Scientist: What surface of the target does this binder cover? The target is a MoaD/ThiS family protein from Nitrospirota: MVTVLVLGNTLRDAVGESQIEVDLAAPTTVKKLIEANPDQLGGLLRFIVSREALITVNKKIGTEDSPVKDGDTVKFAHQSRTSYDGTRDIPI

The starting design is a 72-residue minibinder: SEYYALAKEQVENMSKKEVISLIEYNSGFSKEWQRVYNRLKRKGLESISIEKLKEVLAKILADLLKVVENPQ

Backbone model:
Amino acid sequence: MVTVLVLGNTLRDAVGESQIEVDLAAPTTVKKLIEANPDQLGGLLRFIVSREALITVNKKIGTEDSPVKDGDTVKFAHQSRTSYDGTRDIPI
Amino acid sequence: SEYYALAKEQVENMSKKEVISLIEYNSGFSKEWQRVYNRLKRKGLESISIEKLKEVLAKILADLLKVVENPQ
């Protein structure tokens, strides 16, 4: 079983809960975990695709591709992404 | 900081591919780190030592761990 923690009103509104338990039959990734559980976690998908969610697995910052196994805790926190301003990032 | 030490531990045994993936995803939450990432990308991420990439990643992760563990 994987524990999913959802932080902040934006993400909680998208899934309807702050803590969700999901069964996991085999190791997966964060994104695949969401896609395999559309009724419980599907509201998170757009935030993962737009990369507007900070992701942790067992208190370690990860990505949508981070591995998830049985017994893990996955946390999502909403965070706005910044616009890249290329005029300030001079080429190496 | 306490978060930087934790981040250094997290990245210690990562592969270069894993380090790059985490930098790409997590640099976008800060204009400063996004600028750093874009500069490294222009140089060629594969040409940069894993030690330098781990240093950059640990700093990014430390900033984000502080945010996640201390929500405002």

Colleague: It covers strands and neighboring loops, where the target's hydrophobic Leu54 and Ile61 lie among charged and polar residues. The binder meets them mainly through helices 2 and 4. All structures here are computed, and each effect on binding is a prediction model's judgment of the interface, not a measurement.

Scientist: What does Leu22Ser do in the binder's helix 2?

Colleague: It ranks about level with the parent, the best design so far, which stays in place. Leucine rests against target Gly62 and Thr63, whereas the smaller serine only grazes Thr63. That packing appears dispensable.

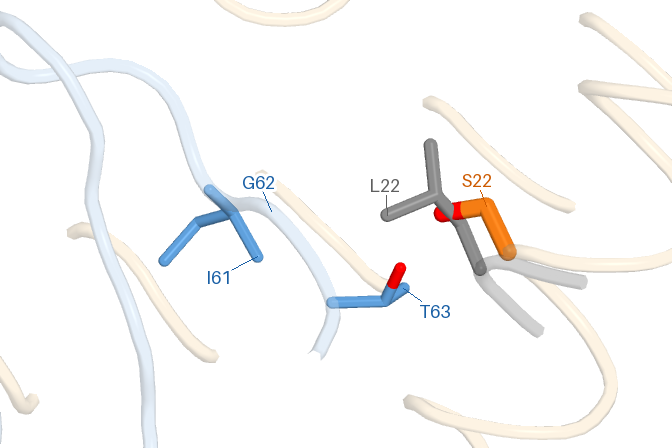
Leu22Ser near target Ile61, Gly62 and Thr63, with the old side chain gray, the new one orange and target residues blue. Dashes in these pictures mark polar contacts in a single prediction; the text goes by what most predictions agree on, which may be fewer bonds.

Scientist: And Asn38Gln in helix 3 with Leu64Ile in helix 4?

Colleague: That variant ranks lower. Position 38 loses its faint contact with target Tyr84 and Asp89, while isoleucine still meets target Leu54 and Ile61. The pose shifts, and binder Tyr25 loses its hydrogen bond to the backbone of target Ala53. Isoleucine's branching may fit less well, but either edit could be responsible.

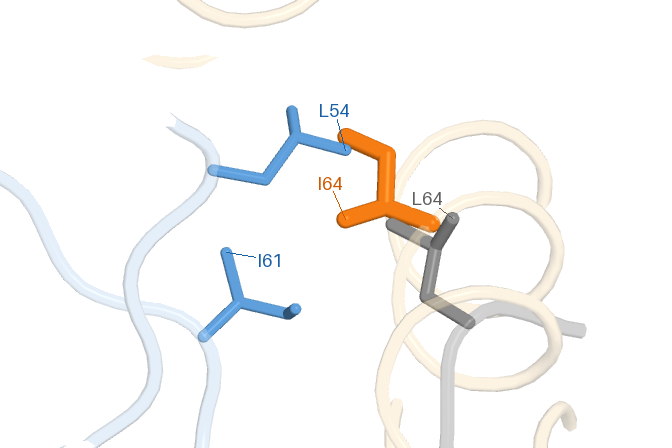
Leu64Ile beside target Leu54 and Ile61.

Scientist: What about Tyr25Gln in helix 2 with Gln34Leu in helix 3?

Colleague: The ranking holds steady. Glutamine gives up the tyrosine's contacts with target Arg51, Ala53, Ile55 and Thr63, keeping a backbone hydrogen bond to Arg81. Binder Leu34 lies against target Thr82 and Tyr84, but its side chain cannot make the old hydrogen bond to Thr82. The pose shifts, and the contacts don't explain why these losses are tolerated. Neither edit is kept.

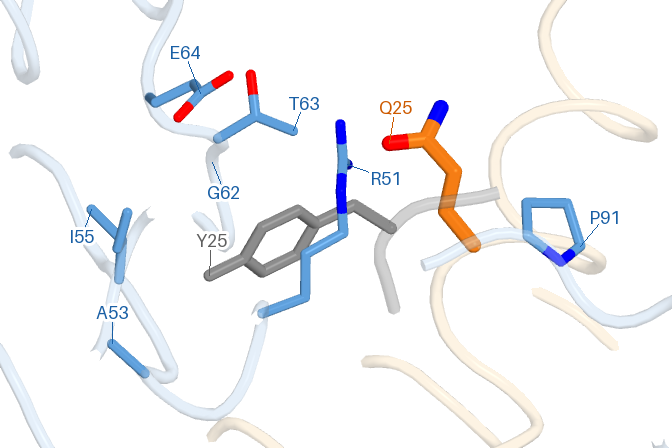
Tyr25Gln among target residues including Arg51, Ala53, Ile55 and Thr63.

Scientist: How do Gln10Glu in helix 1 and Arg42His in helix 3 fare?

Colleague: They bring a predicted loss. Glutamate still touches target Lys60 but loses glutamine's hydrogen bond to the backbone of target Ile61, plausibly because a carboxylate cannot donate one. Histidine drops arginine's slight contact with target Asp89. This pair alone cannot separate the two effects.

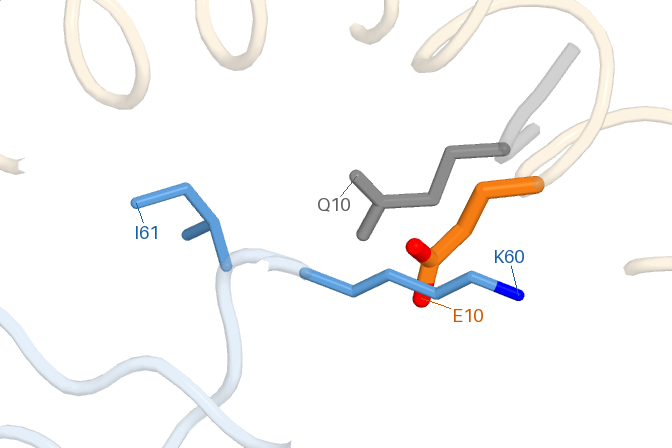
Gln10Glu beside target Lys60 and Ile61.

Scientist: What happens with Asn38His?

Colleague: There is no appreciable change, so the parent stays. Asparagine only brushes target Tyr84 and Asp89, and histidine finds no lasting partner, suggesting that this position contributes little.

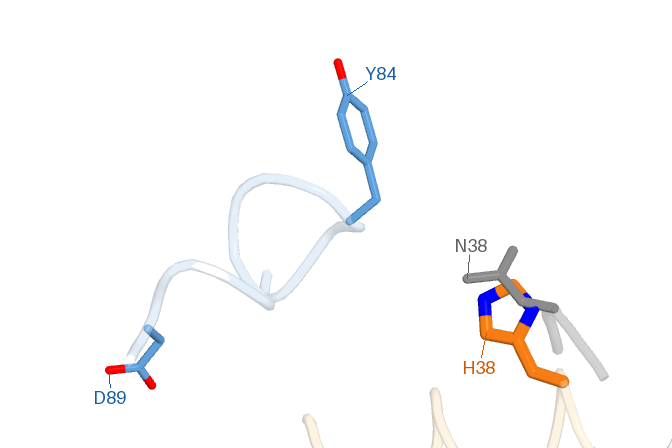
Asn38His near target Tyr84 and Asp89.

Scientist: And Lys31Arg, also in helix 3?

Colleague: It scores above the parent and is carried forward. Lysine sits against target Thr82, close to the positive charge of target Arg88. Arginine is also positive, but it only skims target Tyr84 and no longer sits near Arg88. Relief of that repulsion may explain the predicted gain.

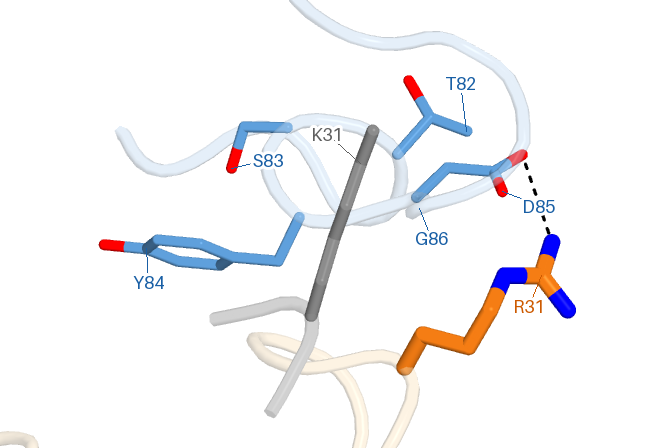
Lys31Arg alongside the target stretch from Thr82 to Gly86.

Scientist: What comes of Ser21His with Tyr25Thr in helix 2?

Colleague: The modelled interaction gets weaker. Histidine loses serine's light touch on target Thr63. The short threonine only grazes target Thr63 and Arg81, where tyrosine reaches Arg51, Ile55, Thr63 and Glu64 and bonds to the Ala53 backbone. Losing the ring may matter, but the earlier variant with glutamine here holds its rank, so that is an incomplete explanation.

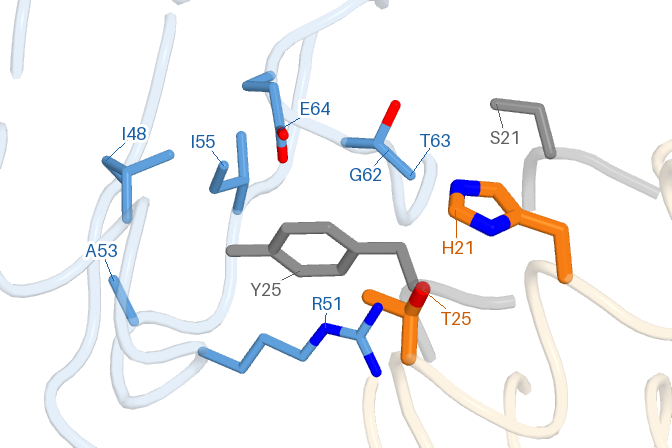
Tyr25Thr and Ser21His near target residues including Arg51, Ala53, Ile55, Thr63 and Glu64.

Scientist: How about Gly28Pro, further along that helix?

Colleague: It comes out about even and is not kept. Glycine scarcely reaches target Arg81, while proline lays its ring against it and makes backbone hydrogen bonds with target Thr82. Meanwhile binder Leu22 loses its packing and binder Tyr25 its bond to target Ala53, so the changes may cancel.

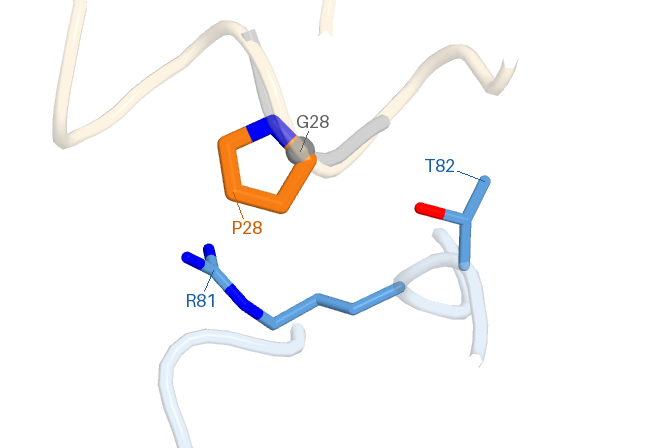
Gly28Pro by target Arg81 and Thr82, with the old binder overlaid on the new pose.

Scientist: What does Tyr25Phe do?

Colleague: The variant ranks alongside the parent, and tyrosine stays. The ring still meets target Arg51 and Thr63, but without the hydroxyl, the bond to target Ala53 is gone. A backbone hydrogen bond to target Arg81 appears. The hydroxyl seems optional here.

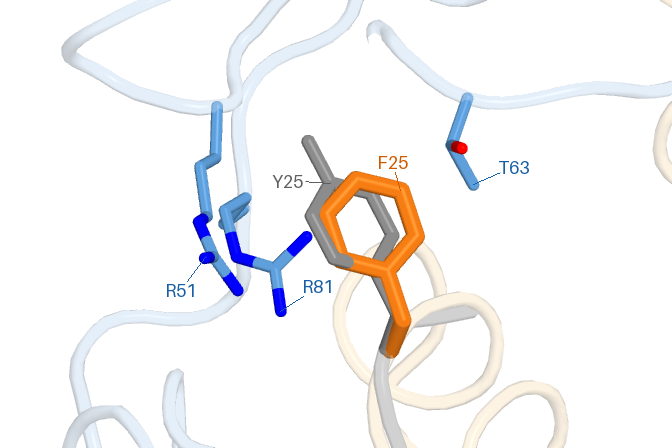
Tyr25Phe by target Arg51, Thr63 and Arg81, with the old binder overlaid on the new pose.

Scientist: And Leu6Met in helix 1?

Colleague: That is a predicted gain, making it the new parent. Neither side chain has a persistent contact with the target. Binder Glu32 now touches target Ile90, so the effect may be indirect, but the contacts don't establish a cause.

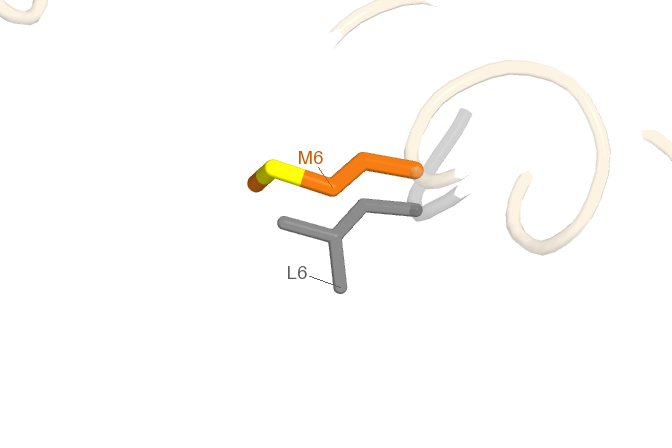
Leu6Met, with no target residue close enough to draw.

Scientist: What about Phe29Gln in helix 2?

Colleague: It scores far below the parent. Phenylalanine nestles among target Arg51, Glu52, Ala53, Leu54 and Gln79, while glutamine keeps only a trace of contact with Gln79. Binder Leu22 and Tyr25 lose contacts too. The site probably favors a broad, nonpolar ring that can cover both the target's leucine and the carbon portions of its polar neighbors.

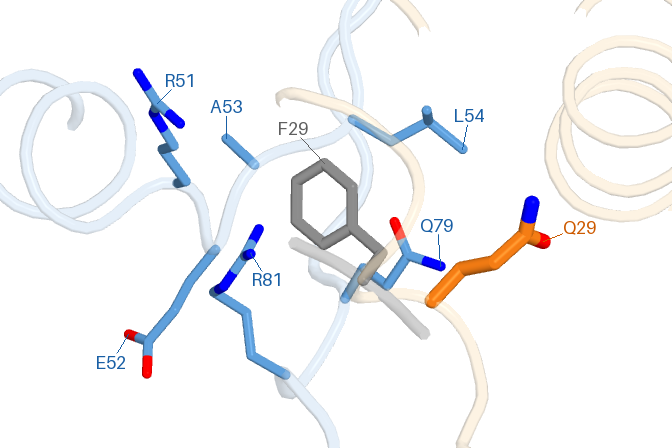
Phe29Gln among target Arg51, Glu52, Ala53, Leu54, Gln79 and Arg81.

Scientist: How does Ser21Arg compare?

Colleague: It ranks lower. Where serine just brushes target Thr63, arginine forms a salt bridge with target Asp65 but also approaches the positive Arg51. The pose shifts, and binder Tyr25 loses its bond to target Ala53. Repulsion and displacement may outweigh the new charge pair.

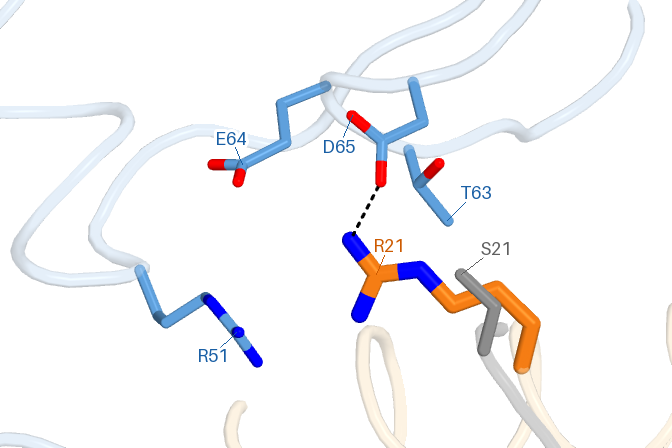
Ser21Arg near target Arg51, Thr63, Glu64 and Asp65.

Scientist: What happens when Asn26His and Gly28Pro come together in helix 2?

Colleague: The modelled interaction gets stronger, and both join the parent. Histidine keeps asparagine's hydrogen bond to the backbone of target Gly62 and adds contact with target Ile61. Proline settles against target Arg81, although binder Leu22 loses its packing and binder Glu24 its salt bridge to target Arg51. Proline alone is neutral in an earlier parent, which points to histidine or the combination, but histidine is never tested alone.

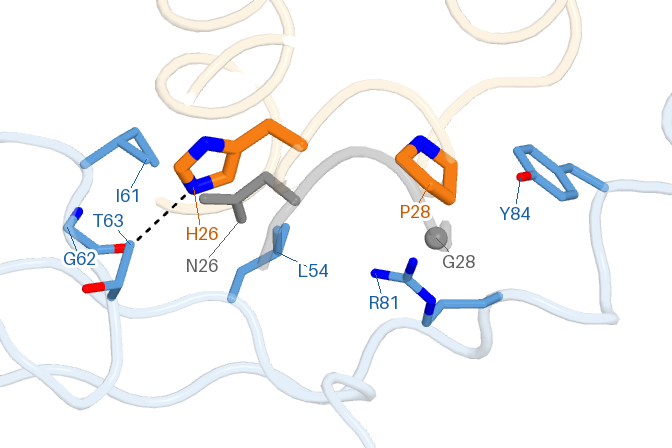
Asn26His and Gly28Pro with target residues including Ile61, Gly62 and Arg81.

Scientist: And Gln34Gly in helix 3?

Colleague: The prediction is essentially unchanged, and glutamine stays. It leans on target Tyr84, which glycine hardly reaches, so that contact appears to add little.

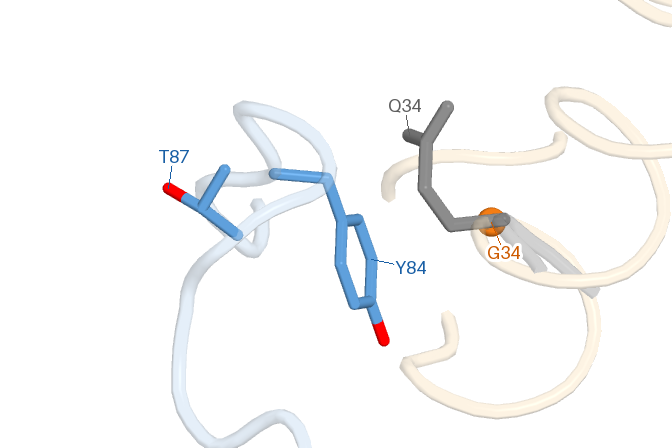
Gln34Gly near target Tyr84 and Thr87.

Scientist: What does Leu61Ile do in the binder's helix 4?

Colleague: It gives a predicted loss. Both side chains touch the target's own Ile61, but hydrogen bonds disappear between binder Tyr25 and target Arg81, and between binder His26 and target Gly62. Branching closer to the backbone may disturb how helix 2 sits.

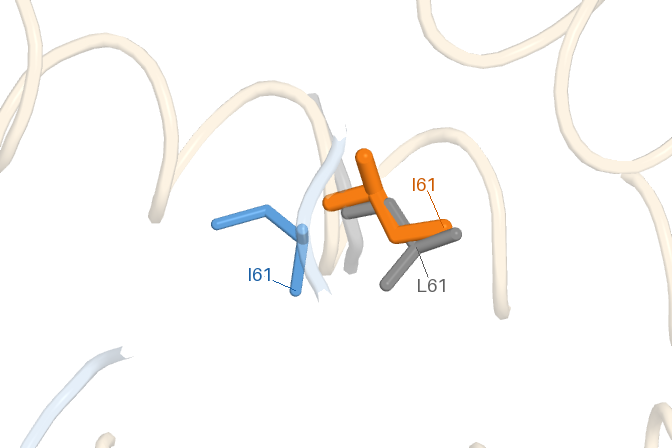
The binder's Leu61Ile beside target Ile61.

Scientist: How about Phe29Leu with Leu64Phe?

Colleague: The pair scores below the parent. Leucine at 29 retains target Arg51, Glu52 and Gln79 but loses Ala53, Leu54 and Arg81. Phenylalanine at 64 meets the same target Leu54 and Ile61 as before, and the pose shifts. Reduced coverage at 29 would fit the glutamine result, though added bulk at 64 could also contribute.

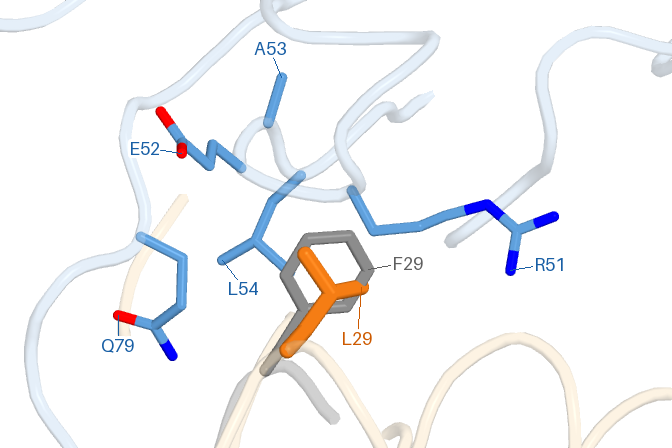
Phe29Leu among target Arg51, Glu52, Ala53, Leu54 and Gln79, with the old binder overlaid on the new pose.

Scientist: And Pro71Ala, in the binder's tail loop?

Colleague: This variant ranks higher and becomes the parent. Alanine keeps proline's contact with target Leu7, and the backbone of binder Gln72 gains a hydrogen bond to target Arg12. Removing proline's constraint may let the tail reach that partner.

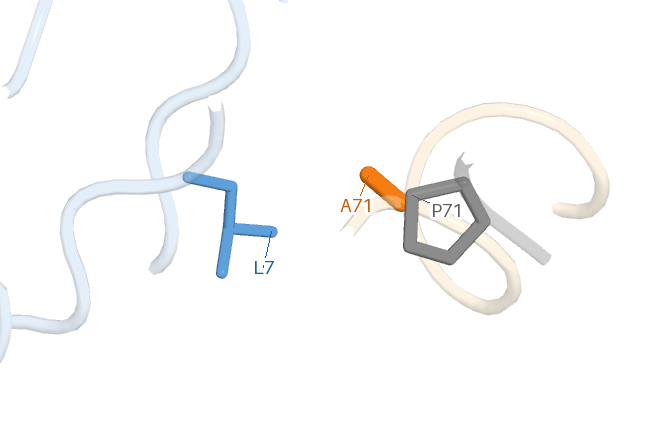
Pro71Ala beside target Leu7.

Scientist: What comes of Ile50Leu in helix 4?

Colleague: It roughly ties with the parent and is left out. Neither residue engages the target steadily, consistent with a conservative swap away from the interface.

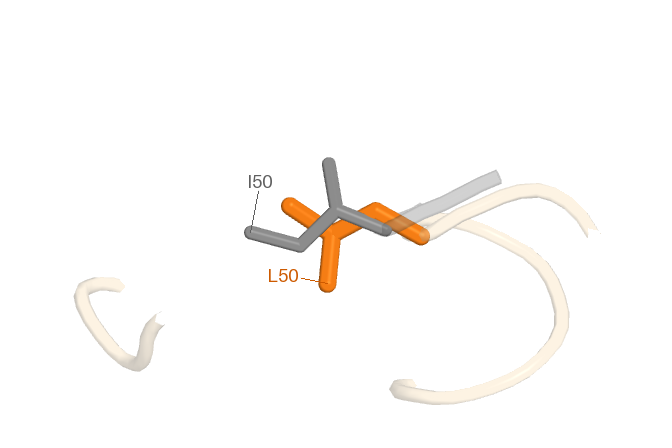
Ile50Leu, with no target residue near enough to show.

Scientist: What about Gln10Glu by itself?

Colleague: The modelled interaction weakens. Contact with target Lys60 again survives, while the hydrogen bond to the backbone of target Ile61 disappears. With the edit isolated, glutamine's ability to donate that bond looks more useful than a negative charge near the lysine.

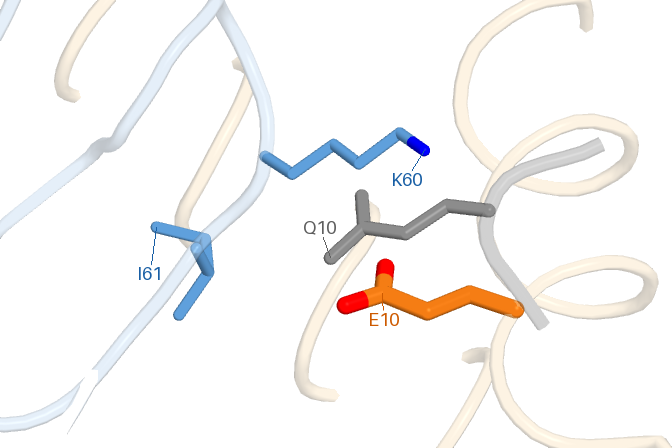
Gln10Glu with target Lys60 and Ile61.

Scientist: Which design is best overall?

Colleague: The one carrying Leu6Met, Asn26His, Gly28Pro, Lys31Arg and Pro71Ala. It ranks far above the start, with a confidently predicted interface. Its sequence is: SEYYAMAKEQVENMSKKEVISLIEYHSPFSREWQRVYNRLKRKGLESISIEKLKEVLAKILADLLKVVENAQ

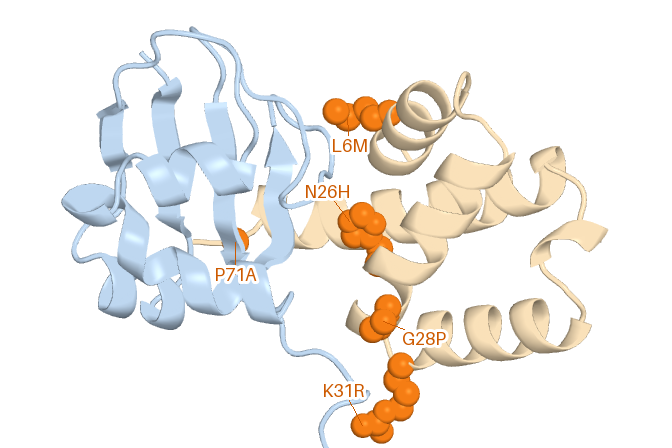
The final complex, with the target pale blue, the binder pale orange and side chains that differ from the start as orange spheres.

Scientist: So what does this target want from a binder?

Colleague: The predictions favor an aromatic ring at binder position 29, between target Arg51, Leu54 and Gln79. They also favor hydrophobic helix 4 side chains over target Leu54 and Ile61, with leucine retained at binder positions 61 and 64. Nearby, binder Glu69 pairs with target Lys75, though no variant tests it.

Along the target's Ile61 and Gly62 backbone, they favor hydrogen bond donors: glutamine at binder position 10 and histidine at 26, the latter together with proline at 28 against target Arg81. Binder Arg31, Ala71 and, for unclear reasons, Met6 are also preferred, while positions 22, 34, 38 and 50 tolerate some change.

In the binder, the predictions argue against glutamine at 29 above all, and against glutamate at 10, isoleucine at 61 and arginine at 21, where a new salt bridge comes with a like charge close by.